# Refining a minibinder against a bacterial single-stranded DNA-binding protein

The target is the single-stranded DNA-binding protein of Acidithiobacillus, or possibly one domain of it. Proteins of this family coat exposed DNA strands during replication and repair.

Target sequence: MFSKNNAEVIGFLGNDPEVRYSPSGNGVANLRVATSERRKNKDGDYEDHTEWHAVVVLGKQVEHVAKLRKGAYILVEGRLQTRKWQDKEGADRYTTEIVANRVGFLEKKSATDADNEPASEEEGF

The starting design is a helical minibinder of 78 residues: GEEEEEEEAARLREELEEVAAEFRKKFGIDRTIDARDKKPASKLRDVVDDMRAFMAEPKPDGEWASLMLMMFDEVLRQ

Co-folded model of the target and the binder:
């Protein structure tokens, strides 16, 4: 008998990654990835159904995803894992996420980068 | 040689179990770390030191502690 646990999503980041590093350079990146299915409705029009996926990137490869921003178009390959932990009140918490083996950066073909990103310049430099 | 490396790894594996238990108790996490795999001493040392550093933060976030422990576990599985 054998088993297989593979998960693959292609979609867009809903937020900038939340990232923490250890001193040895290993880290955790939390990603929230939206996928959409375009389906025809009864009237023949396409509708989007959006699903949100928790994705965790672990270890040294976190450096490569830490620079991504909300709206980034990515491919994630990994496995599903459910993590059990207790909160401060002693309640059991369960988190199901894709633990990424690989994150690929995809190119958006739209010529418009019309999102209102503020300038990243900061006072004090 | 290999014998010195294995002795150092054994010491670090014991230390890792102690530090991981402290980490779990501090943050109320119900995840164990399996350090029985053959890992180089340098990787074990990195994980032990990283756990201690996280626990030494002035206001360590309990939710992030859960994620960090998962990361440590994953690093040790590779």
């Amino acid at each position: 008998m054998f088993s297989k646990n593979n998960a693959e999503v292609i979609g867009f980041l809903g937020n900038d990654p939340e990232v923490r590093y250890s001193p040895s350079g290993n880290g955790v990146a939390n990603l929230r990835v939206a996928t959409s299915e375009r389906r025809k409705n009864k009237d023949g029009d396409y509708e989007d159904h959006t699903e949100w996926h928790a994705v965790v990137v672990l270890g040294k490869q976190v450096e490569h995803v830490a620079k991504l921003r909300k709206g980034a178009y990515i491919l994630v390959e990994g496995r599903l894992q459910t993590r059990k932990w207790q909160d401060k009140e002693g309640a059991d918490r369960y988190t199901t996420e894709i633990v990424a083996n690989r994150v690929g950066f995809l190119e958006k073909k739209s010529a418009t980068d019309a999102d209102n990103e503020p300038a990243s310049e900061e006072e004090g430099f | 040689g290999e014998e010195e490396e294995e002795e150092e790894a054994a010491r670090l594996r014991e230390e890792l179990e102690e530090v991981a238990a402290e980490f779990r108790k501090k943050f109320g996490i119900d995840r164990t770390i399996d350090a029985r795999d053959k890992k180089p001493a340098s990787k074990l040392r990195d994980v032990v030191d990283d756990m201690r550093a996280f626990m030494a933060e002035p206001k360590p976030d309990g939710e992030w502690a859960s994620l960090m422990l998962m990361m440590f576990d994953e690093v040790l599985r590779q």

The site lies mainly on the target's strands and their connecting loops. It combines polar residues such as Ser22, Ser24 and Asn30, nonpolar ones such as Val28, Val56, Leu58 and Trp85, and the basic Arg20 and Arg83. The starting binder meets it chiefly through its second and third helices.

All structures and binding effects described here are computed, and would have to be confirmed by experiment. Each trial applies one or more swaps to the running best, initially the starting design, and is compared with it.

## 1. W64D/S66D

The double swap W64D/S66D scores below the starting design and is set aside. In the binder's third helix, Trp64 lies against the target's Glu18, Val19, Arg20 and Val28, while Ser66 hydrogen-bonds to target Arg83. The aspartates form salt bridges with Arg20 and Arg83 respectively. Exposed charge pairs may not repay the cost of stripping water from them, although the loss cannot be assigned to either swap.

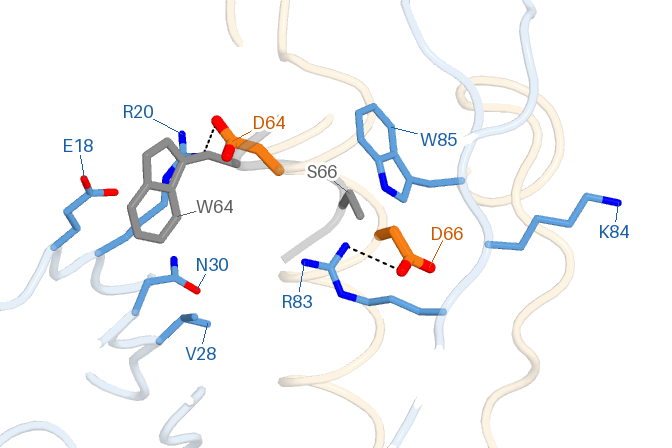
W64D/S66D near target Arg20, Val28 and Arg83, with old side chains in gray, new ones in orange and target residues in blue. These views use one predicted model apiece and draw its polar contacts as dashes; the text counts only contacts that most of the models share.

## 2. A53G/L67K

A53G/L67K leaves predicted affinity about the same and is not kept. Glycine in the second helix gives up the alanine's contact with target Pro23. In the third, Leu67 rests against target Arg83, whereas lysine also reaches Val28 and hydrogen-bonds to Asn30. Its positive charge sits close to that of Arg83, so gains and costs may cancel.

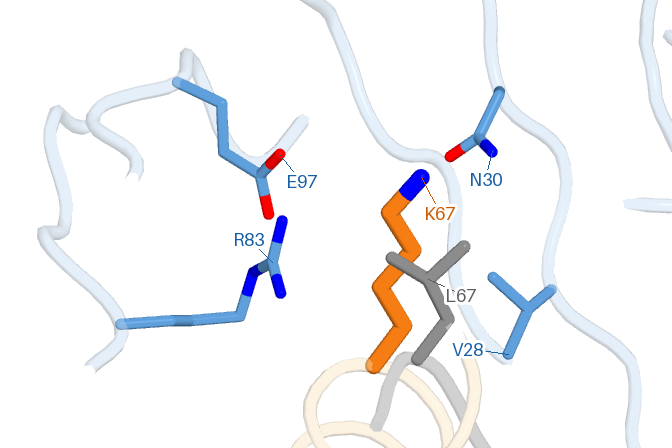
L67K among target Val28, Asn30, Arg83 and Glu97.

## 3. G28E/F54Y

G28E/F54Y is predicted to be harmless but no help, and the running best stands. The binder's loop residue 28 only grazes target Gln86, as either glycine or glutamate. Phe54, in the second helix, leans on target Arg20, and tyrosine loosens that contact. The unchanged outcome suggests that this contact contributes little.

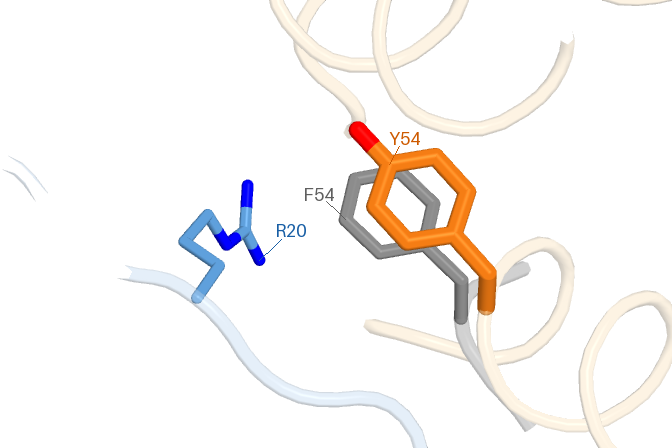
F54Y beside target Arg20.

## 4. L67Y

L67Y scores level with the starting design and is not adopted. The tyrosine extends the leucine's contact with target Arg83 to Val28, Asn30 and Val56, and adds a hydrogen bond to Arg83. The site evidently accommodates a large ring here, yet the wider contact brings no predicted advantage.

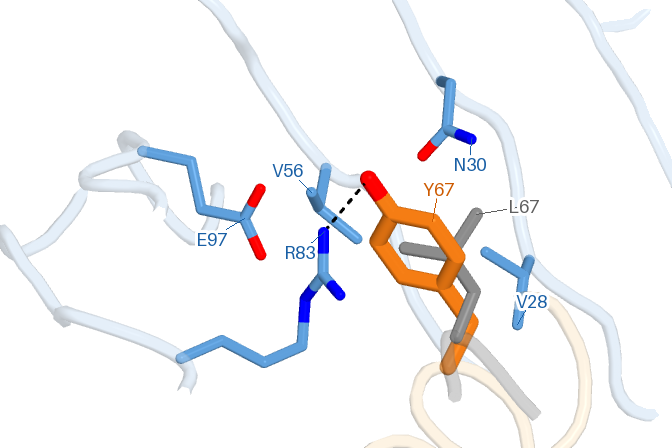
L67Y with target Val28, Asn30, Val56 and Arg83.

## 5. W64V

With W64V, predicted affinity hardly moves, so tryptophan stays. Valine abandons the broad contact across target Glu18 to Arg20 and Val28, merely brushing Arg20. Meanwhile, binder Arg31 gains a hydrogen bond to target Gln81 and binder Met70 reaches target Val99, which may compensate. Losing the large ring is therefore unlikely to explain trial 1 by itself.

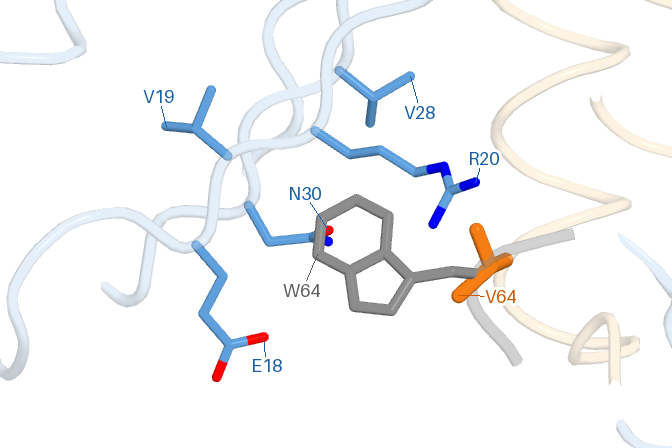
W64V opposite target Glu18, Val19, Arg20 and Val28.

## 6. F27R

The F27R variant is predicted to bind more weakly and is discarded. Phe27, in the first helix, has only a glancing contact with target Gln86, and arginine makes no lasting one. Elsewhere, binder Asp50 slips off target Pro23. These small changes hardly explain the result; the phenylalanine may instead help hold the binder's own helices in place.

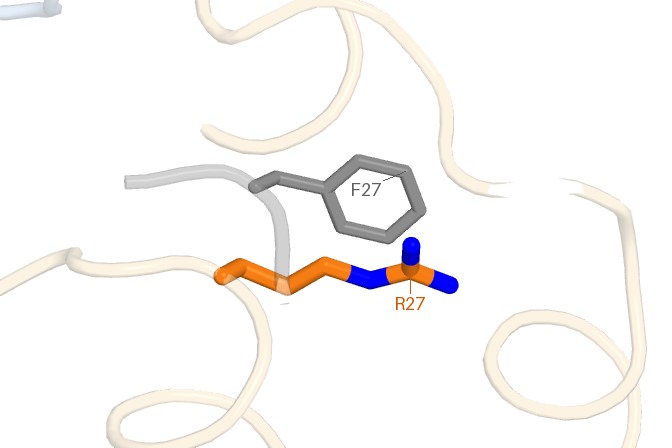
F27R, with no target residue near enough to be drawn.

## 7. D46Y

D46Y makes no appreciable difference to the score and is not carried forward. Aspartate and tyrosine both rest against target Ser24 from the second helix. Since a small acid and a large aromatic serve equally, this position appears to make few chemical demands.

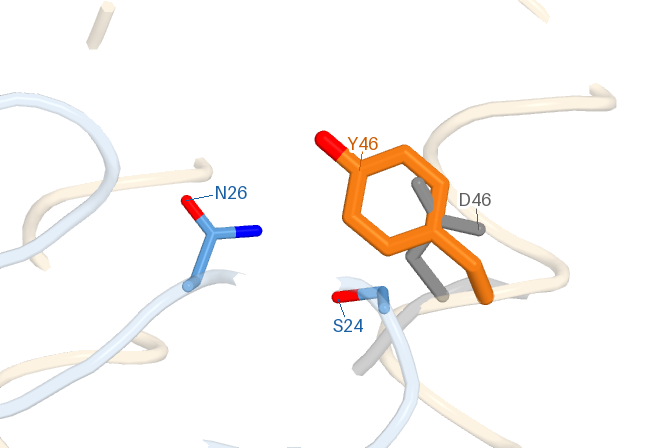
D46Y beside target Ser24 and Asn26.

## 8. S66A/L67E

S66A/L67E is inferior by the score, and the starting design remains the running best. Alanine removes the hydrogen bond from binder Ser66 to target Arg83. Glutamate, where leucine simply lay against Arg83, forms a salt bridge with it, touches target Val28 and hydrogen-bonds to Asn30. As in trial 1, an acid is paired with Arg83 and the serine is lost, so either feature could be responsible.

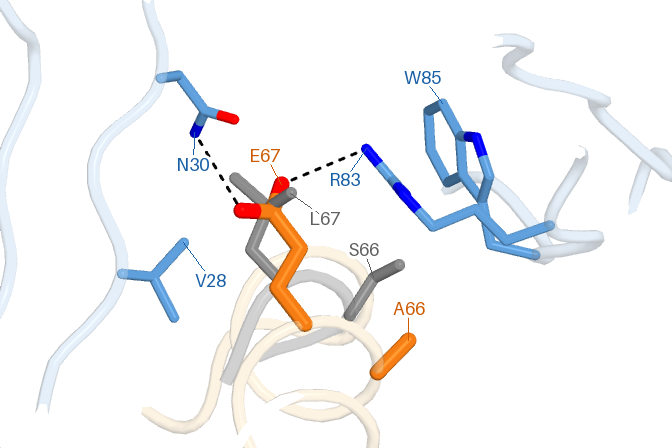
S66A/L67E near target Val28, Asn30, Arg83 and Trp85.

## 9. F27L/R31Y

Predicted affinity decreases with F27L/R31Y, and neither swap is retained. Binder Phe27 and the loop residue Arg31 lightly touch the target, the former at Gln86 and the latter at Gln81 and Arg83. Neither replacement holds a contact, and binder Met71 also leaves target Leu58. The result fits a structural role for Phe27, though R31Y may share the cost.

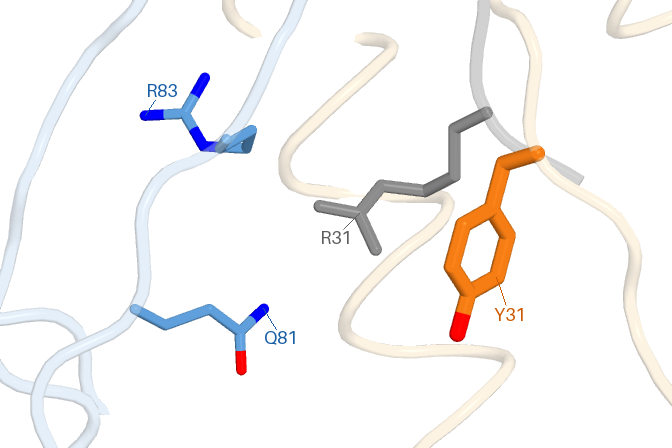
R31Y near target Gln81 and Arg83.

## 10. L67A

L67A scores above the starting design and becomes the running best. Alanine gives up the leucine's firm contact with target Arg83 and only skims Val28, Leu58 and Arg83. The gains lie elsewhere: binder Phe27 forms a backbone-to-backbone hydrogen bond with target Gln86, binder Ile29 meets target Trp85, and binder Arg31 hydrogen-bonds to target Gln81.

A small side chain may let the binder seat itself more favorably than leucine, lysine or tyrosine allows. The new hydrogen bonds are not a full explanation, because both also appear in trial 2 without benefit.

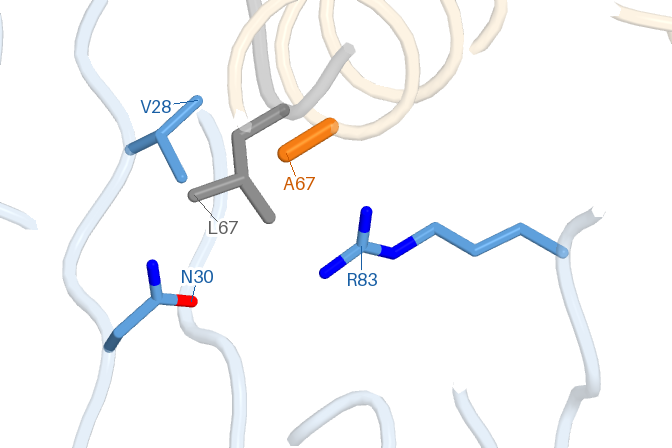
L67A facing target Val28, Asn30 and Arg83.

## 11. E63F/E74Y

Added to L67A, E63F/E74Y is predicted to bind more tightly, and both swaps join the running best. Both lie in the third helix. Phe63 keeps the glutamate's backbone hydrogen bond with target Arg83 and its contact with Trp85, while also lying against Asn30 and Arg83. Tyr74 surrenders a salt bridge with target Arg79 but covers Gly59 as well as Leu58.

Aromatic rings plausibly suit these patches, since they can shield nonpolar surface and lie along an arginine side chain. The pair succeeds despite lost contacts elsewhere, including binder Phe54 with target Arg20, but neither swap can be credited separately.

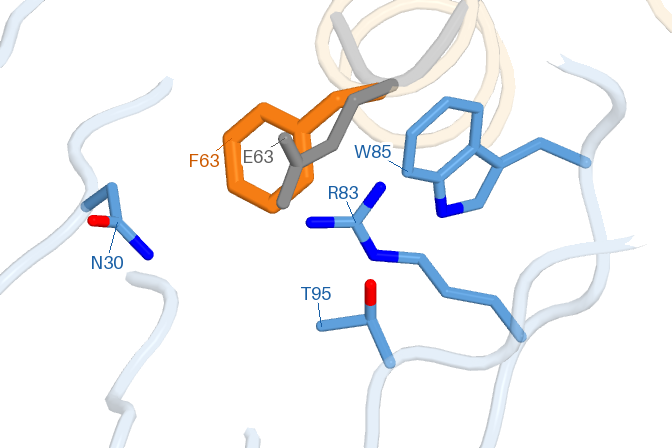
E63F among target Asn30, Arg83, Trp85 and Thr95.

## 12. M70L

M70L is neutral by the score and is not kept. From the third helix, Met70 touches the target's nonpolar Val56, Leu58 and Val99. The shorter leucine no longer reaches Val99, while binder Met71 picks up target Leu58. This patch seems content with either hydrophobic side chain.

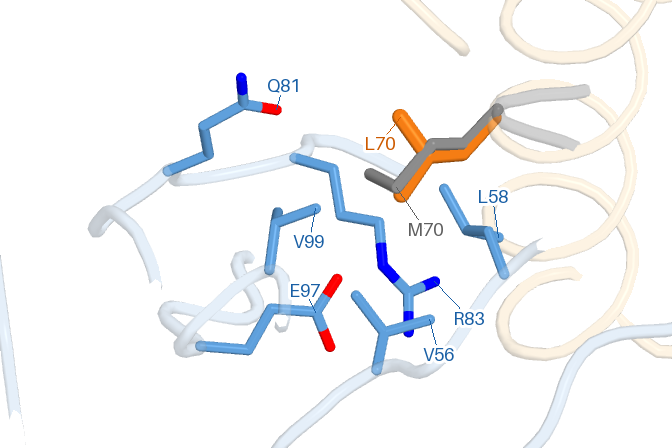
M70L against target Val56, Leu58 and Val99.

## 13. G28E/Y74R

G28E/Y74R scores far below the running best and is rejected. Glu28 turns a faint contact with target Gln86 into a hydrogen bond, but binder Phe27 loses its backbone bond to that residue. Arg74 still touches target Leu58 but leaves Gly59, and puts a positive charge in the neighborhood of target Arg79.

G28E appeared harmless in trial 3, which casts suspicion on Y74R. That trial used an earlier design, however, and disturbance of the binder's loop may matter more now.

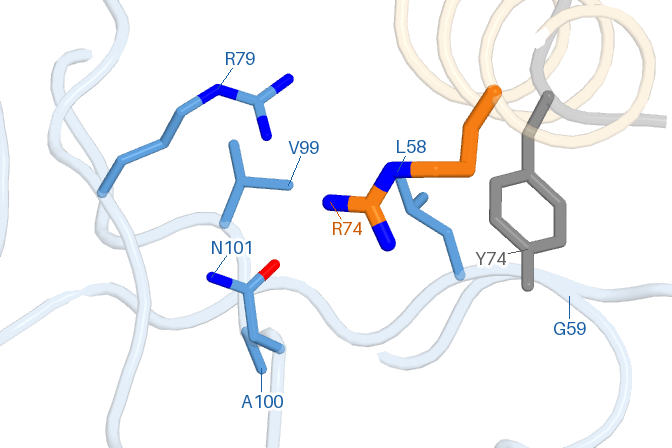
Y74R near target Leu58, Gly59 and Arg79.

## 14. S42K/M70L

Predicted affinity is essentially unchanged by S42K/M70L, and the running best stands. Position 42, in the second helix, has no persistent target contact as serine or lysine. Of the methionine's partners, target Val56, Leu58 and Val99, leucine here retains only Val56. As in trial 12, the reduced reach carries no evident cost.

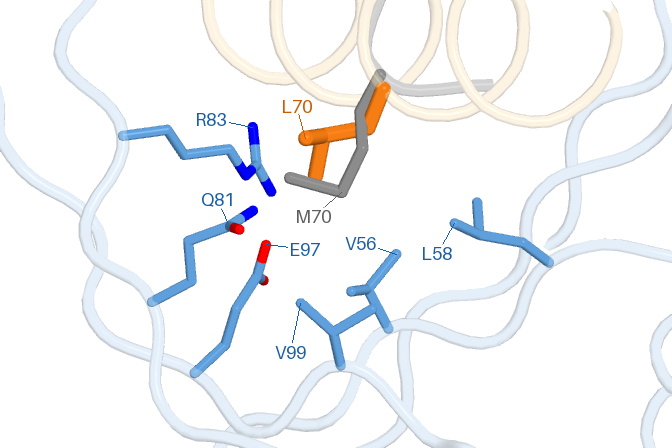
M70L with target Val56, Leu58 and Val99 nearby.

## 15. R31Q/Y74F

R31Q/Y74F scores on a par with the running best and is not adopted. Glutamine loses the arginine's hydrogen bond to target Gln81 and leans on Arg83 instead, while binder Asp30 gains a hydrogen bond to the backbone of target Lys84. Phenylalanine covers target Leu58 and Gly59 just as tyrosine does, suggesting that the ring matters more than its hydroxyl.

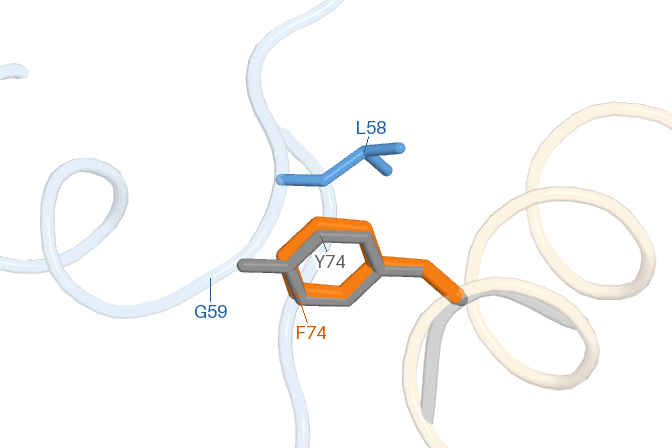
Y74F over target Leu58 and Gly59.

## 16. D50E/G62N

Predicted affinity decreases sharply with D50E/G62N, so both swaps are dropped. In the second helix, Asp50 fits against target Ser22, Pro23 and Ser24, hydrogen-bonding to both serines and to the Ser24 backbone. Glutamate preserves these bonds but loses the close fit to Ser24, as does binder Asp46. In the third helix, Gly62 scarcely reaches target Trp85 and Gln86; asparagine presses on both and bonds to the Gln86 backbone.

The contacts do not account for so large a loss. Either longer side chain might displace the binder from a closely fitted position.

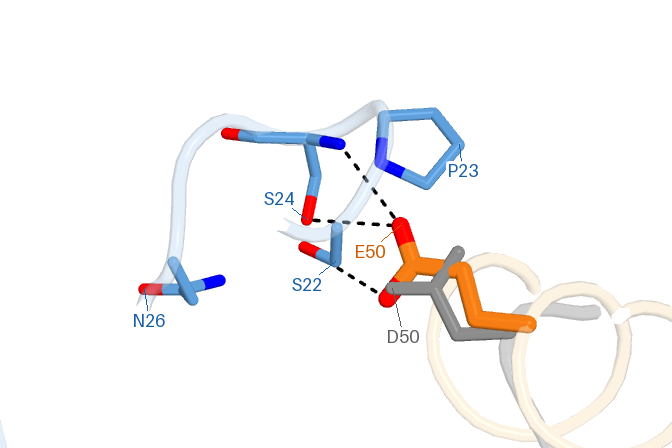
D50E at target Ser22, Pro23, Ser24 and Asn26.

## 17. S42K

S42K alone is predicted to be harmless, with no gain, and is not retained. Neither side chain engages the target. Binder Asp30 and Met71 gain contacts with target Lys84 and Leu58 respectively, but these do not shift the outcome.

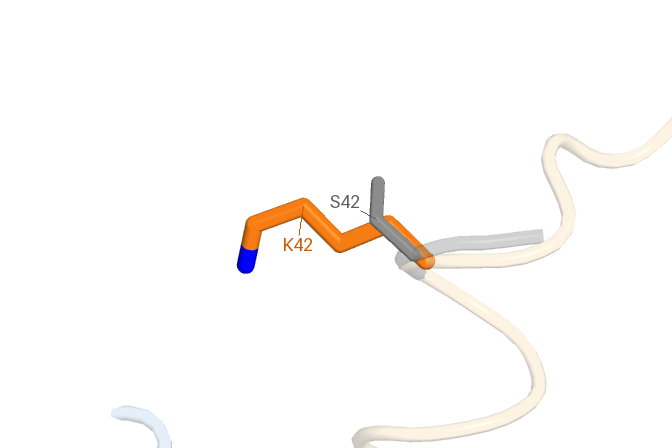
S42K, with no target residue within drawing range.

## The best design

The overall best comes from trial 11 and carries E63F/L67A/E74Y. It scores far above the starting design, and its interface is predicted with confidence.

Final sequence: GEEEEEEEAARLREELEEVAAEFRKKFGIDRTIDARDKKPASKLRDVVDDMRAFMAEPKPDGFWASAMLMMFDYVLRQ

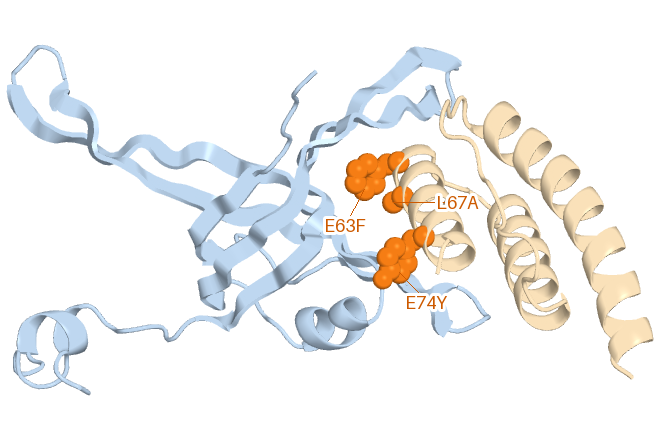
The whole final complex, with the target in pale blue, the binder in pale orange and the side chains that differ from the start as orange spheres.

## What the target wants from a binder

The predictions favor a third helix with a small residue between aromatic ones. Alanine at binder position 67 is the only swap shown to help by itself. Phe63 against target Asn30, Arg83 and Trp85 and Tyr74 over target Leu58 and Gly59 help as a pair, and phenylalanine also appears acceptable at 74. Position 70 can present methionine or leucine to the nonpolar patch around target Val56.

The modelled polar anchors are binder Asp50 at the target's Ser22–Ser24 turn, binder Ser66 at target Arg83, and the backbone of binder Phe27 at target Gln86. These residues are best preserved, along with Gly62, since every variant replacing them scores lower, although only Phe27 is tested alone. Binder positions 42 and 46 tolerate the changes tried, and even the broadly contacting Trp64 can give way to valine in the starting design.

The predictions discourage introducing acids at binder positions 64, 66 and 67 to pair with the target's arginines, and placing arginine at 74, with the caveat that each comes from a combined trial. On this surface they favor well-placed rings and room for the third helix to settle over the mere addition of salt bridges and hydrogen bonds.